User: How can a binder cover a helical surface where greasy side chains lie among charged and polar ones? The target is an RsbT co-antagonist protein RsbRD N-terminal domain-containing protein from Archangiaceae.

Target sequence: MESLADMMETGQEQLFHEWRERVQRRHAPSPLSEPELADHIPDFLRQVIAALRREEEGVEPKTHRVGPLGWEHGEQRFLIGFTLSNIVREYGVLHDCIFELVENRGHGLVRLEEARILAQCFTRAIAEAVAHYLRMRERELQGGEAAPPVS

Starting minibinder: MDKEEKLKSFMKEIFKEMLKYILKTLGIDEEDVDKILKKFEKKISNKPPKDFFEFFFEALIKIVEKYFKKK

The predicted pose of the binder on its target:
């Protein structure tokens, strides 16, 4: 039976193609080049697959490794004009694409630990993206040119 | 509690903690976080775990739009 990591790894190009098309159509604020649209999402998928592979081998999954990718993504999305809600929506689209892959290839079946790792990866990435986006927005609202010195 | 109910309860707690973590990161005050988590838990209480992501994203989007709609 094909594991979630197997499904995602062999279906990665289809996943990414479908994700890009939906995000560009539904949530992007302007036409984006493929590198701008992709940002750190391919790296995020790679780290999810790596975490799943580690669990299959009996090793700690290290799901925290997706955090920096989320942080960088939040910054990039702020700079190119995504709204905060559309950052959340694009992660939702990615999850939907993975779920569709599982329905088509895995017959809707994943192991509990696979679902747990996926949830932890998405949670960490979303939290860091949101945190950095909000930090960027807060700096802009405070005047944007220089942080006030305090003493 | 049988195995299936224990699994559902375990997954519920994971998704509640996921939502709580993000809400606190958004700076939403603790009283509102508690109310949001209670509503979320009610919505998923009769749902299979495979649907929890859908409800999680739905809840998160509504919260973002409520608290951060202005640009």
């Amino acid at each position: 039976m094909e594991s979630l990591a197997d499904m995602m790894e062999t279906g990665q190009e289809q996943l990414f193609h479908e994700w890009r098309e939906r995000v560009q159509r539904r949530h992007a604020p302007s036409p984006l080049s493929e590198p701008e649209l992709a940002d750190h999402i391919p790296d995020f998928l790679r780290q999810v697959i790596a975490a799943l592979r580690r669990e299959e081998e009996g090793v700690e999954p290290k799901t925290h490794r997706v955090g920096p990718l989320g942080w960088e993504h939040g910054e990039q999305r702020f700079l190119i004009g995504f709204t905060l809600s559309n950052i959340v929506r694009e992660y939702g689209v990615l999850h939907d694409c993975i779920f569709e892959l599982v329905e088509n290839r895995g017959h809707g079946l994943v192991r509990l630990e696979e679902a747990r790792i996926l949830a932890q990866c998405f949670t960490r990435a979303i939290a860091e993206a949101v945190a950095h986006y909000l930090r960027m927005r807060e700096r802009e609202l405070q005047g944007g040119e220089a942080a006030p010195p305090v003493s | 509690m049988d195995k299936e109910e224990k699994l559902k309860s375990f997954m519920k707690e994971i998704f509640k903690e996921m939502l709580k973590y993000i809400l606190k990161t958004l700076g939403i005050d603790e009283e509102d976080v508690d109310k949001i988590l209670k509503k979320f838990e009610k919505k998923i209480s009769n749902k299979p775990p495979k649907d929890f992501f859908e409800f999680f994203f739905e809840a998160l989007i509504k919260i973002v739009e409520k608290y951060f709609k202005k640009k």

Model: It has to shield the nonpolar patches from water without burying polar groups unpaired. Every structure and outcome here is a computed prediction, not an assay measurement.

The binder has 71 residues, so all higher numbers belong to the target. In the starting design, our first baseline, helix 1 runs along the target from Leu112 to Val130, while helix 3 covers Leu84 to His95 and reaches Phe122, Ile126 and Leu134.

User: What happens with asparagine in place of Met18, valine in place of Leu60 and tryptophan in place of Glu65?

Model: This mutant ranks worse. In the baseline, Met18 rests on the target's Ala119 and Thr123, Leu60 meets Val88, and Glu65 forms a salt bridge with Arg89. Tryptophan cannot keep that charge pair, but the mutant has no reliable placement, and no single mutation can be blamed.

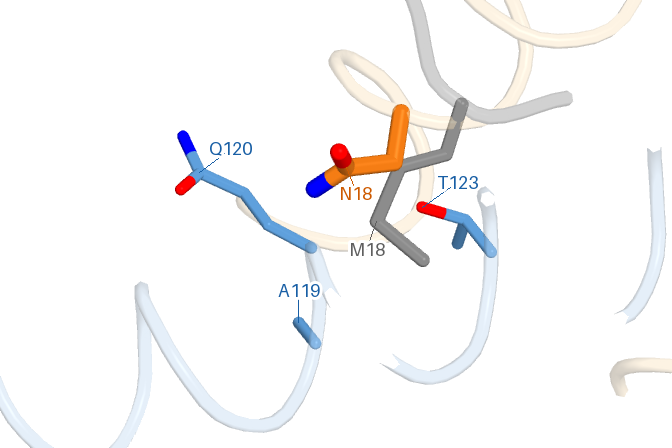
Asparagine in place of Met18, with the old side chain gray, the new one orange, and target Ala119, Gln120 and Thr123 blue. The close-ups each come from a single predicted structure, whose polar contacts are dashed; only those that persist from model to model count as bonds in the text.

User: And tryptophan in place of Ile22?

Model: It is predicted to impair binding. Ile22 lies against the target's Ile126 and Ala127. A bulky indole may not fit there, though its contacts are uncertain.

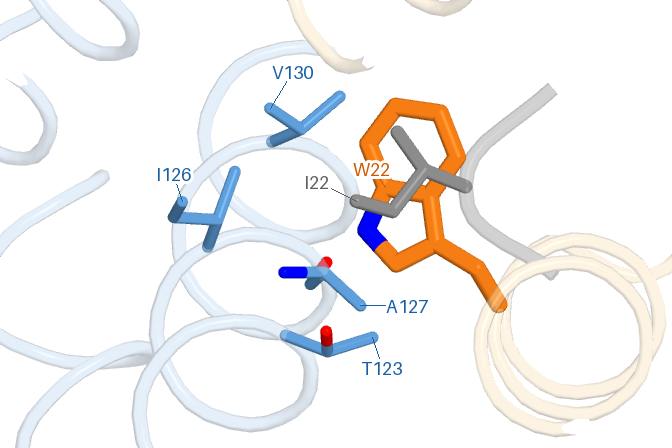
Tryptophan in place of Ile22, near target Thr123, Ile126, Ala127 and Val130.

User: Lysine in place of Leu60?

Model: That gives a poorer predicted binder. No dependable arrangement emerges, but putting a charge where leucine covers the target's nonpolar Val88 is plausibly costly.

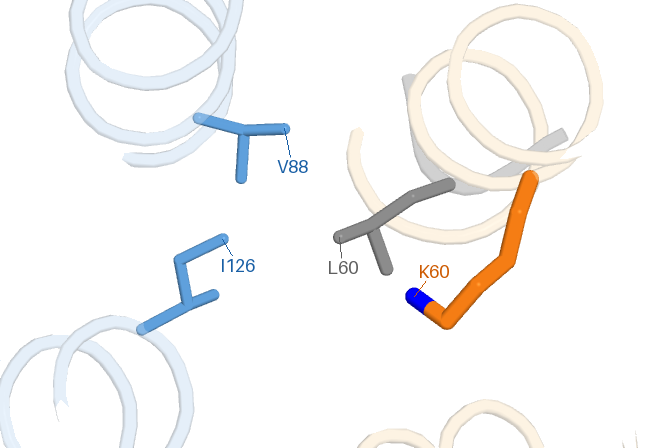
Lysine in place of Leu60, overlaid on the baseline pose, with target Val88 and Ile126.

User: What about histidine in place of Leu26 with asparagine in place of Glu65?

Model: The pair is predicted to be harmful. Leu26 touches the target's Val130, which polar histidine may suit less well, and neutral asparagine cannot form a salt bridge with Arg89. Where the new side chains settle is unclear.

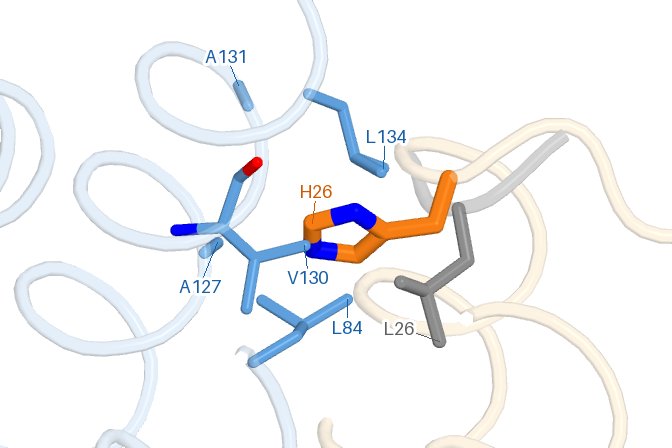
Histidine in place of Leu26, overlaid on the baseline pose, with target Leu84, Ala127, Val130, Ala131 and Leu134.

User: Isoleucine in place of Thr25, glutamine in place of Phe53 and tyrosine in place of Glu65?

Model: Together they rank worse. Thr25 meets the target's Ala127, Phe53 lies against His95, Ala119 and Phe122, and Glu65 pairs with Arg89. The mutant cannot be positioned with confidence, so the cause stays open.

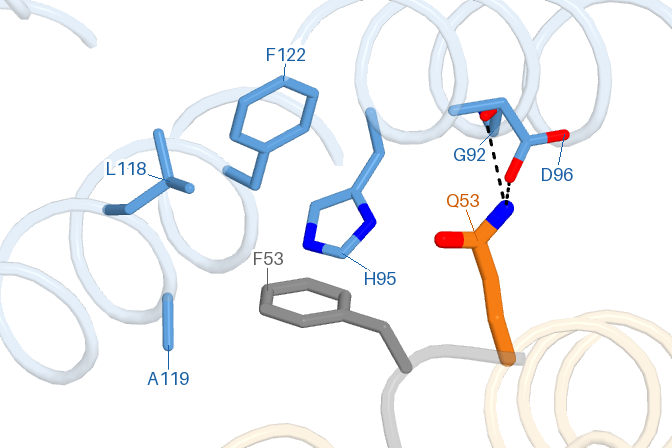
Glutamine in place of Phe53, with target Gly92, His95, Asp96, Leu118, Ala119 and Phe122.

User: How does arginine in place of Phe53 fare?

Model: It is predicted to improve binding and becomes the baseline. Arginine keeps contact with the target's His95, trades Ala119 and Phe122 for Phe99, and forms a salt bridge with Asp96. That pairing probably outweighs the lost packing, which includes binder Ile14 against Arg116.

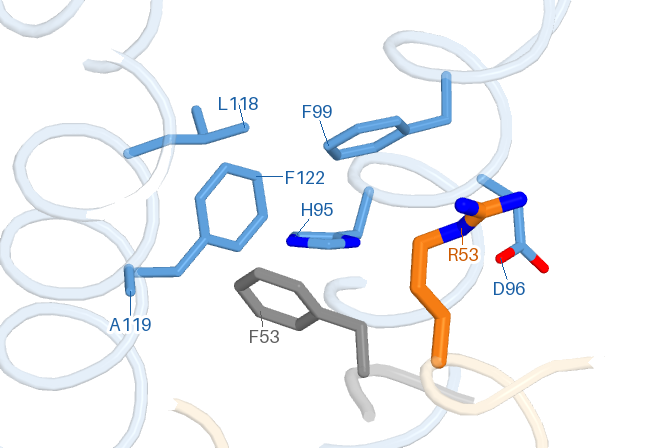
Arginine in place of Phe53, with target His95, Asp96, Phe99, Leu118, Ala119 and Phe122.

User: Tryptophan in place of Tyr21?

Model: This ranks far worse. Tyr21, on helix 1, lies across the target's Thr123, Arg124 and Ala127. The larger ring may crowd them, but there is no trustworthy structure to confirm it.

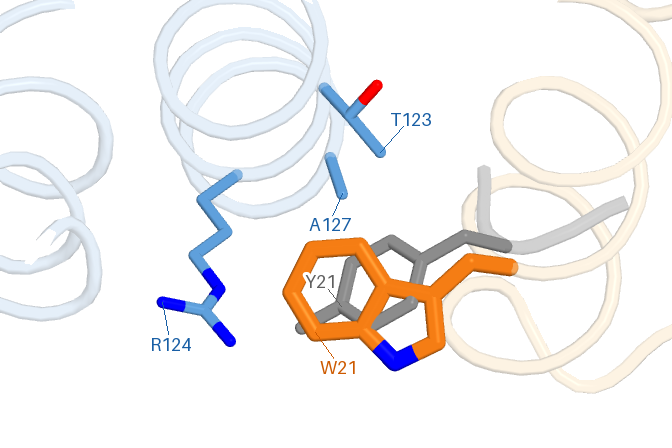
Tryptophan in place of Tyr21, beside target Thr123, Arg124 and Ala127.

User: Lysine in place of Leu26, plus asparagine in place of Arg53?

Model: They are predicted to diminish binding sharply. The new contacts are unresolved, but lysine brings charge to where leucine covers the target's Val130 and Ala131, and asparagine lacks the charge that pairs with Asp96. Either could matter.

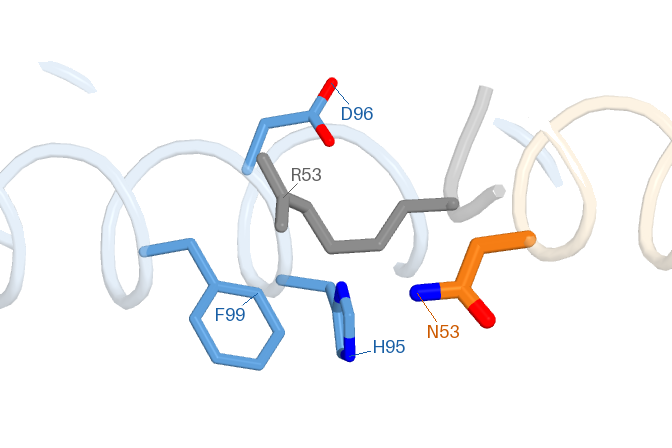
Asparagine in place of Arg53, near target His95, Asp96 and Phe99.

User: Methionine in place of Arg53 and tryptophan in place of Leu60?

Model: The result is a far poorer predicted binder. Methionine forfeits the salt bridge to the target's Asp96, and tryptophan may be too large beside Val88, although the mutant's placement is uncertain.

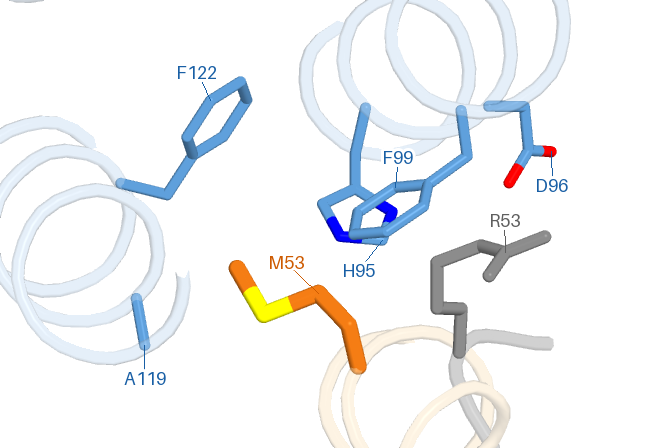
Methionine in place of Arg53, with target His95, Asp96, Phe99, Ala119 and Phe122.

User: Glutamine in place of Met18 and tyrosine in place of Phe57?

Model: This mutant ranks far better, and both mutations enter the baseline. Gln18 keeps the target's Ala119 and Thr123, adds Gln120 and hydrogen-bonds to Thr123. Tyr57 leaves Val88 but stays against Tyr91, Gly92, His95 and Ile126, adding a hydrogen bond to His95. Binder Ile14 also regains Arg116. Adding polar bonds while retaining packing may explain the gain, though neither mutation is tested alone.

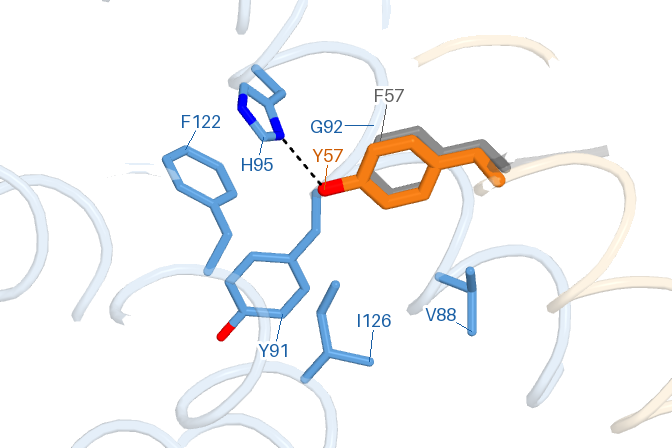
Tyrosine in place of Phe57, among target Val88, Tyr91, Gly92, His95, Phe122 and Ile126.

User: Lysine in place of Thr25 and leucine in place of Lys69?

Model: These are predicted to be helpful, and both carry forward. Lys25 preserves contact with the target's Ala127 and reaches Glu128 for a salt bridge. Position 69 only grazes the target before and after, so the bridge may contribute, though neither mutation is isolated. Binder Tyr21 meanwhile loses Ala127.

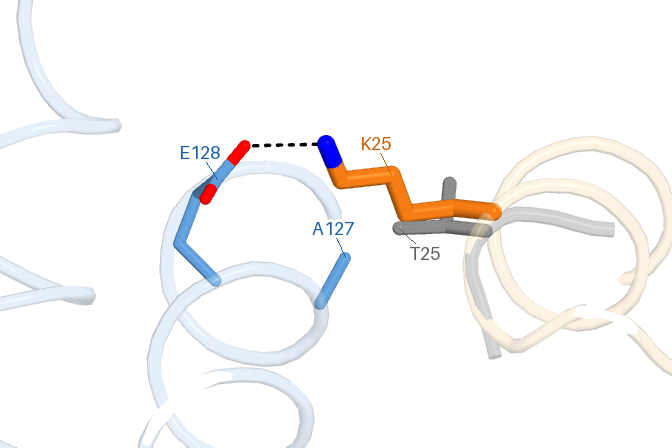
Lysine in place of Thr25, beside target Ala127 and Glu128.

User: Alanine in place of Ile22, with histidine in place of both Arg53 and Tyr57?

Model: The combination is predicted to impair binding greatly. Ala22 retains little of isoleucine's contact with the target's Ile126 and Ala127. His53 loses Phe99 and holds Asp96 by a hydrogen bond instead of a salt bridge. His57 gains Val88 but gives up Tyr91, Gly92 and the hydrogen bond to His95.

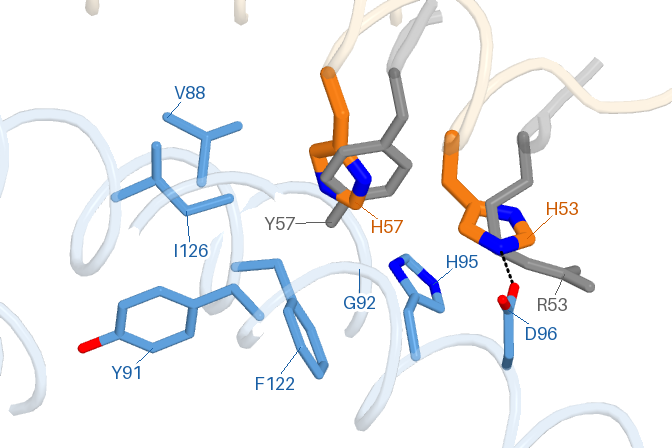
Histidine in place of Tyr57 and Arg53, with target Val88, Tyr91, Gly92, His95, Asp96, Phe122 and Ile126.

User: And histidine in place of Arg53 alone?

Model: It also ranks far worse. Histidine still touches the target's His95 and Phe99, but it is mostly uncharged, and its hydrogen bond to Asp96 seems a poor substitute for the salt bridge. Binder Glu17 also loses its bridge to Arg116.

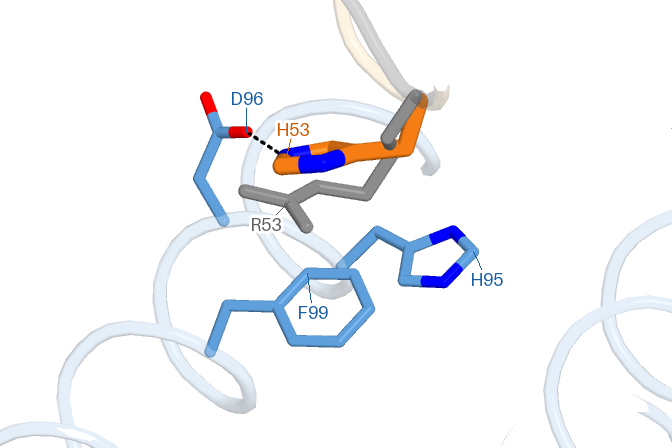
Histidine in place of Arg53, near target His95, Asp96 and Phe99.

User: What about aspartate in place of Tyr21 and glutamine in place of Phe68?

Model: They are predicted to be very harmful. Tyr21 rests on the target's Thr123 and Arg124, whereas the short aspartate keeps no stable contact. Gln68, on helix 3, meets Leu84 but loses phenylalanine's packing against Leu134 and the backbone hydrogen bond to Arg137. Removing both rings probably leaves too much surface uncovered.

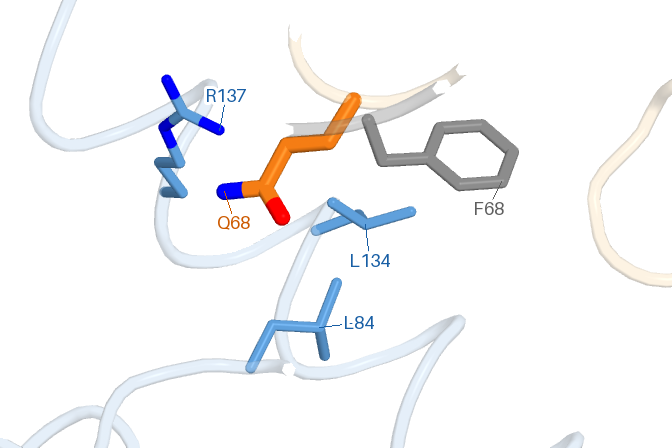
Glutamine in place of Phe68, with target Leu84, Leu134 and Arg137.

User: Glutamate in place of Ser45, together with histidine in place of Arg53?

Model: This is a poorer predicted binder than the baseline. Position 45, on helix 2, makes no lasting target contact either way. His53 again offers Asp96 only a hydrogen bond, and binder Glu54 now sits near that same aspartate, where the like charges may repel.

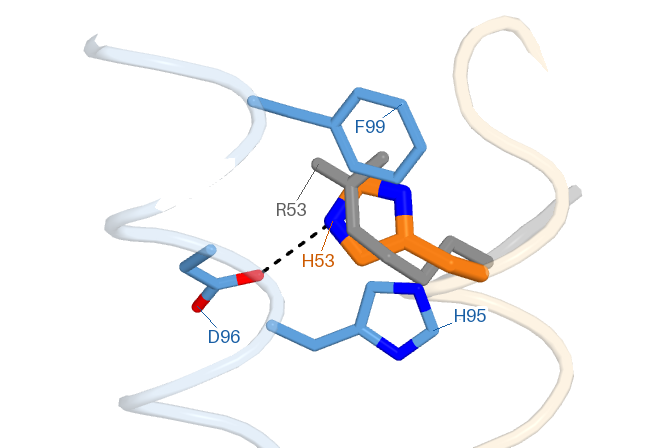
Histidine in place of Arg53, beside target His95, Asp96 and Phe99.

User: Lysine in place of Phe10, alanine in place of Ile22 and lysine in place of Glu31?

Model: This mutant is predicted to boost binding, and all three mutations join the baseline. Lys10 touches the target's Leu112 as phenylalanine does, and binder Ile14 now reaches it too. Ala22 loses Ile126 and only brushes Thr123 and Ala127, binder Tyr21 loses Thr123, and position 31 has no persistent contact before or after. These contacts do not readily explain the gain.

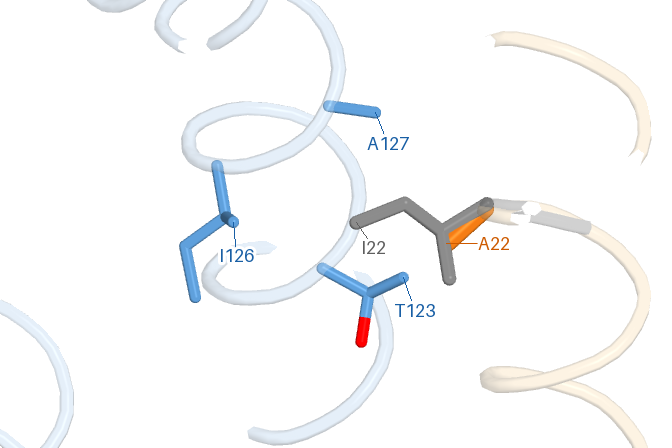
Alanine in place of Ile22, near target Thr123, Ile126 and Ala127.

User: Asparagine in place of Gln18, glycine in place of Asn46 and isoleucine in place of Phe68?

Model: The mutant ranks worse. The shorter Asn18 keeps the target's Thr123 but loses Ala119 and Gln120. Ile68 still covers Leu134, without the backbone hydrogen bond to Arg137, and position 46 stays off the interface. Those losses may outweigh a new salt bridge from binder Glu58 to Arg89.

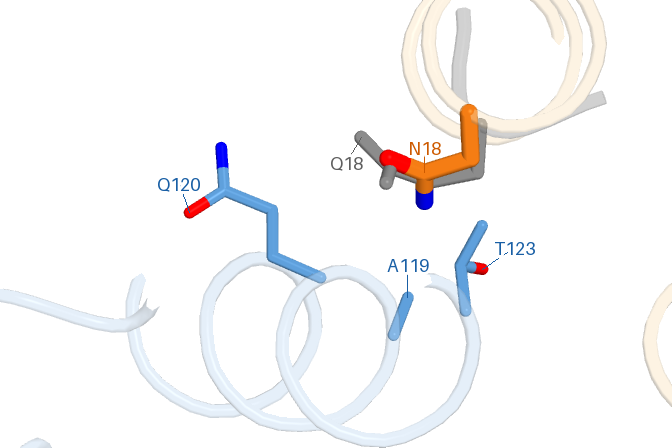
Asparagine in place of Gln18, with target Ala119, Gln120 and Thr123.

User: Which design is best overall?

Model: It is the baseline carrying Lys10, Gln18, Ala22, Lys25, Lys31, Arg53, Tyr57 and Leu69. It ranks far better than the start, and its interface is predicted with confidence.

Final sequence: MDKEEKLKSKMKEIFKEQLKYALKKLGIDEKDVDKILKKFEKKISNKPPKDFREFFYEALIKIVEKYFLKK

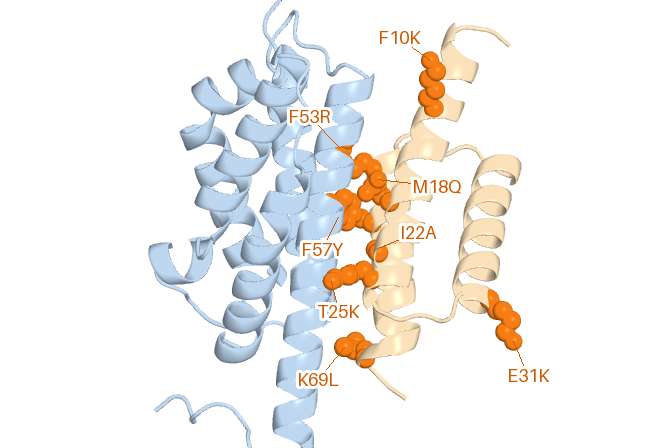
The whole final complex, with the target pale blue, the binder pale orange and the side chains that differ from the start as orange spheres.

User: So what does this target want from a binder?

Model: The predictions favor nonpolar packing bordered by matched charges. The clearest case is arginine at binder position 53, paired with the target's Asp96. Binder Lys25 and Glu65 likewise pair with Glu128 and Arg89. Tyrosine at 57, hydrogen-bonded to His95, and glutamine at 18, spanning Ala119 to Thr123, are favored as a pair.

They also favor keeping leucines at 26 and 60 over the target's Val130 and Val88, tyrosine at 21 against Arg124, and phenylalanine at 68 against Leu134. Single mutations argue against tryptophan at 21 or 22, lysine at 60 and histidine at 53. Replacing Leu26, Glu65 or Phe68 also looks unfavorable, though that evidence comes only from combined mutations.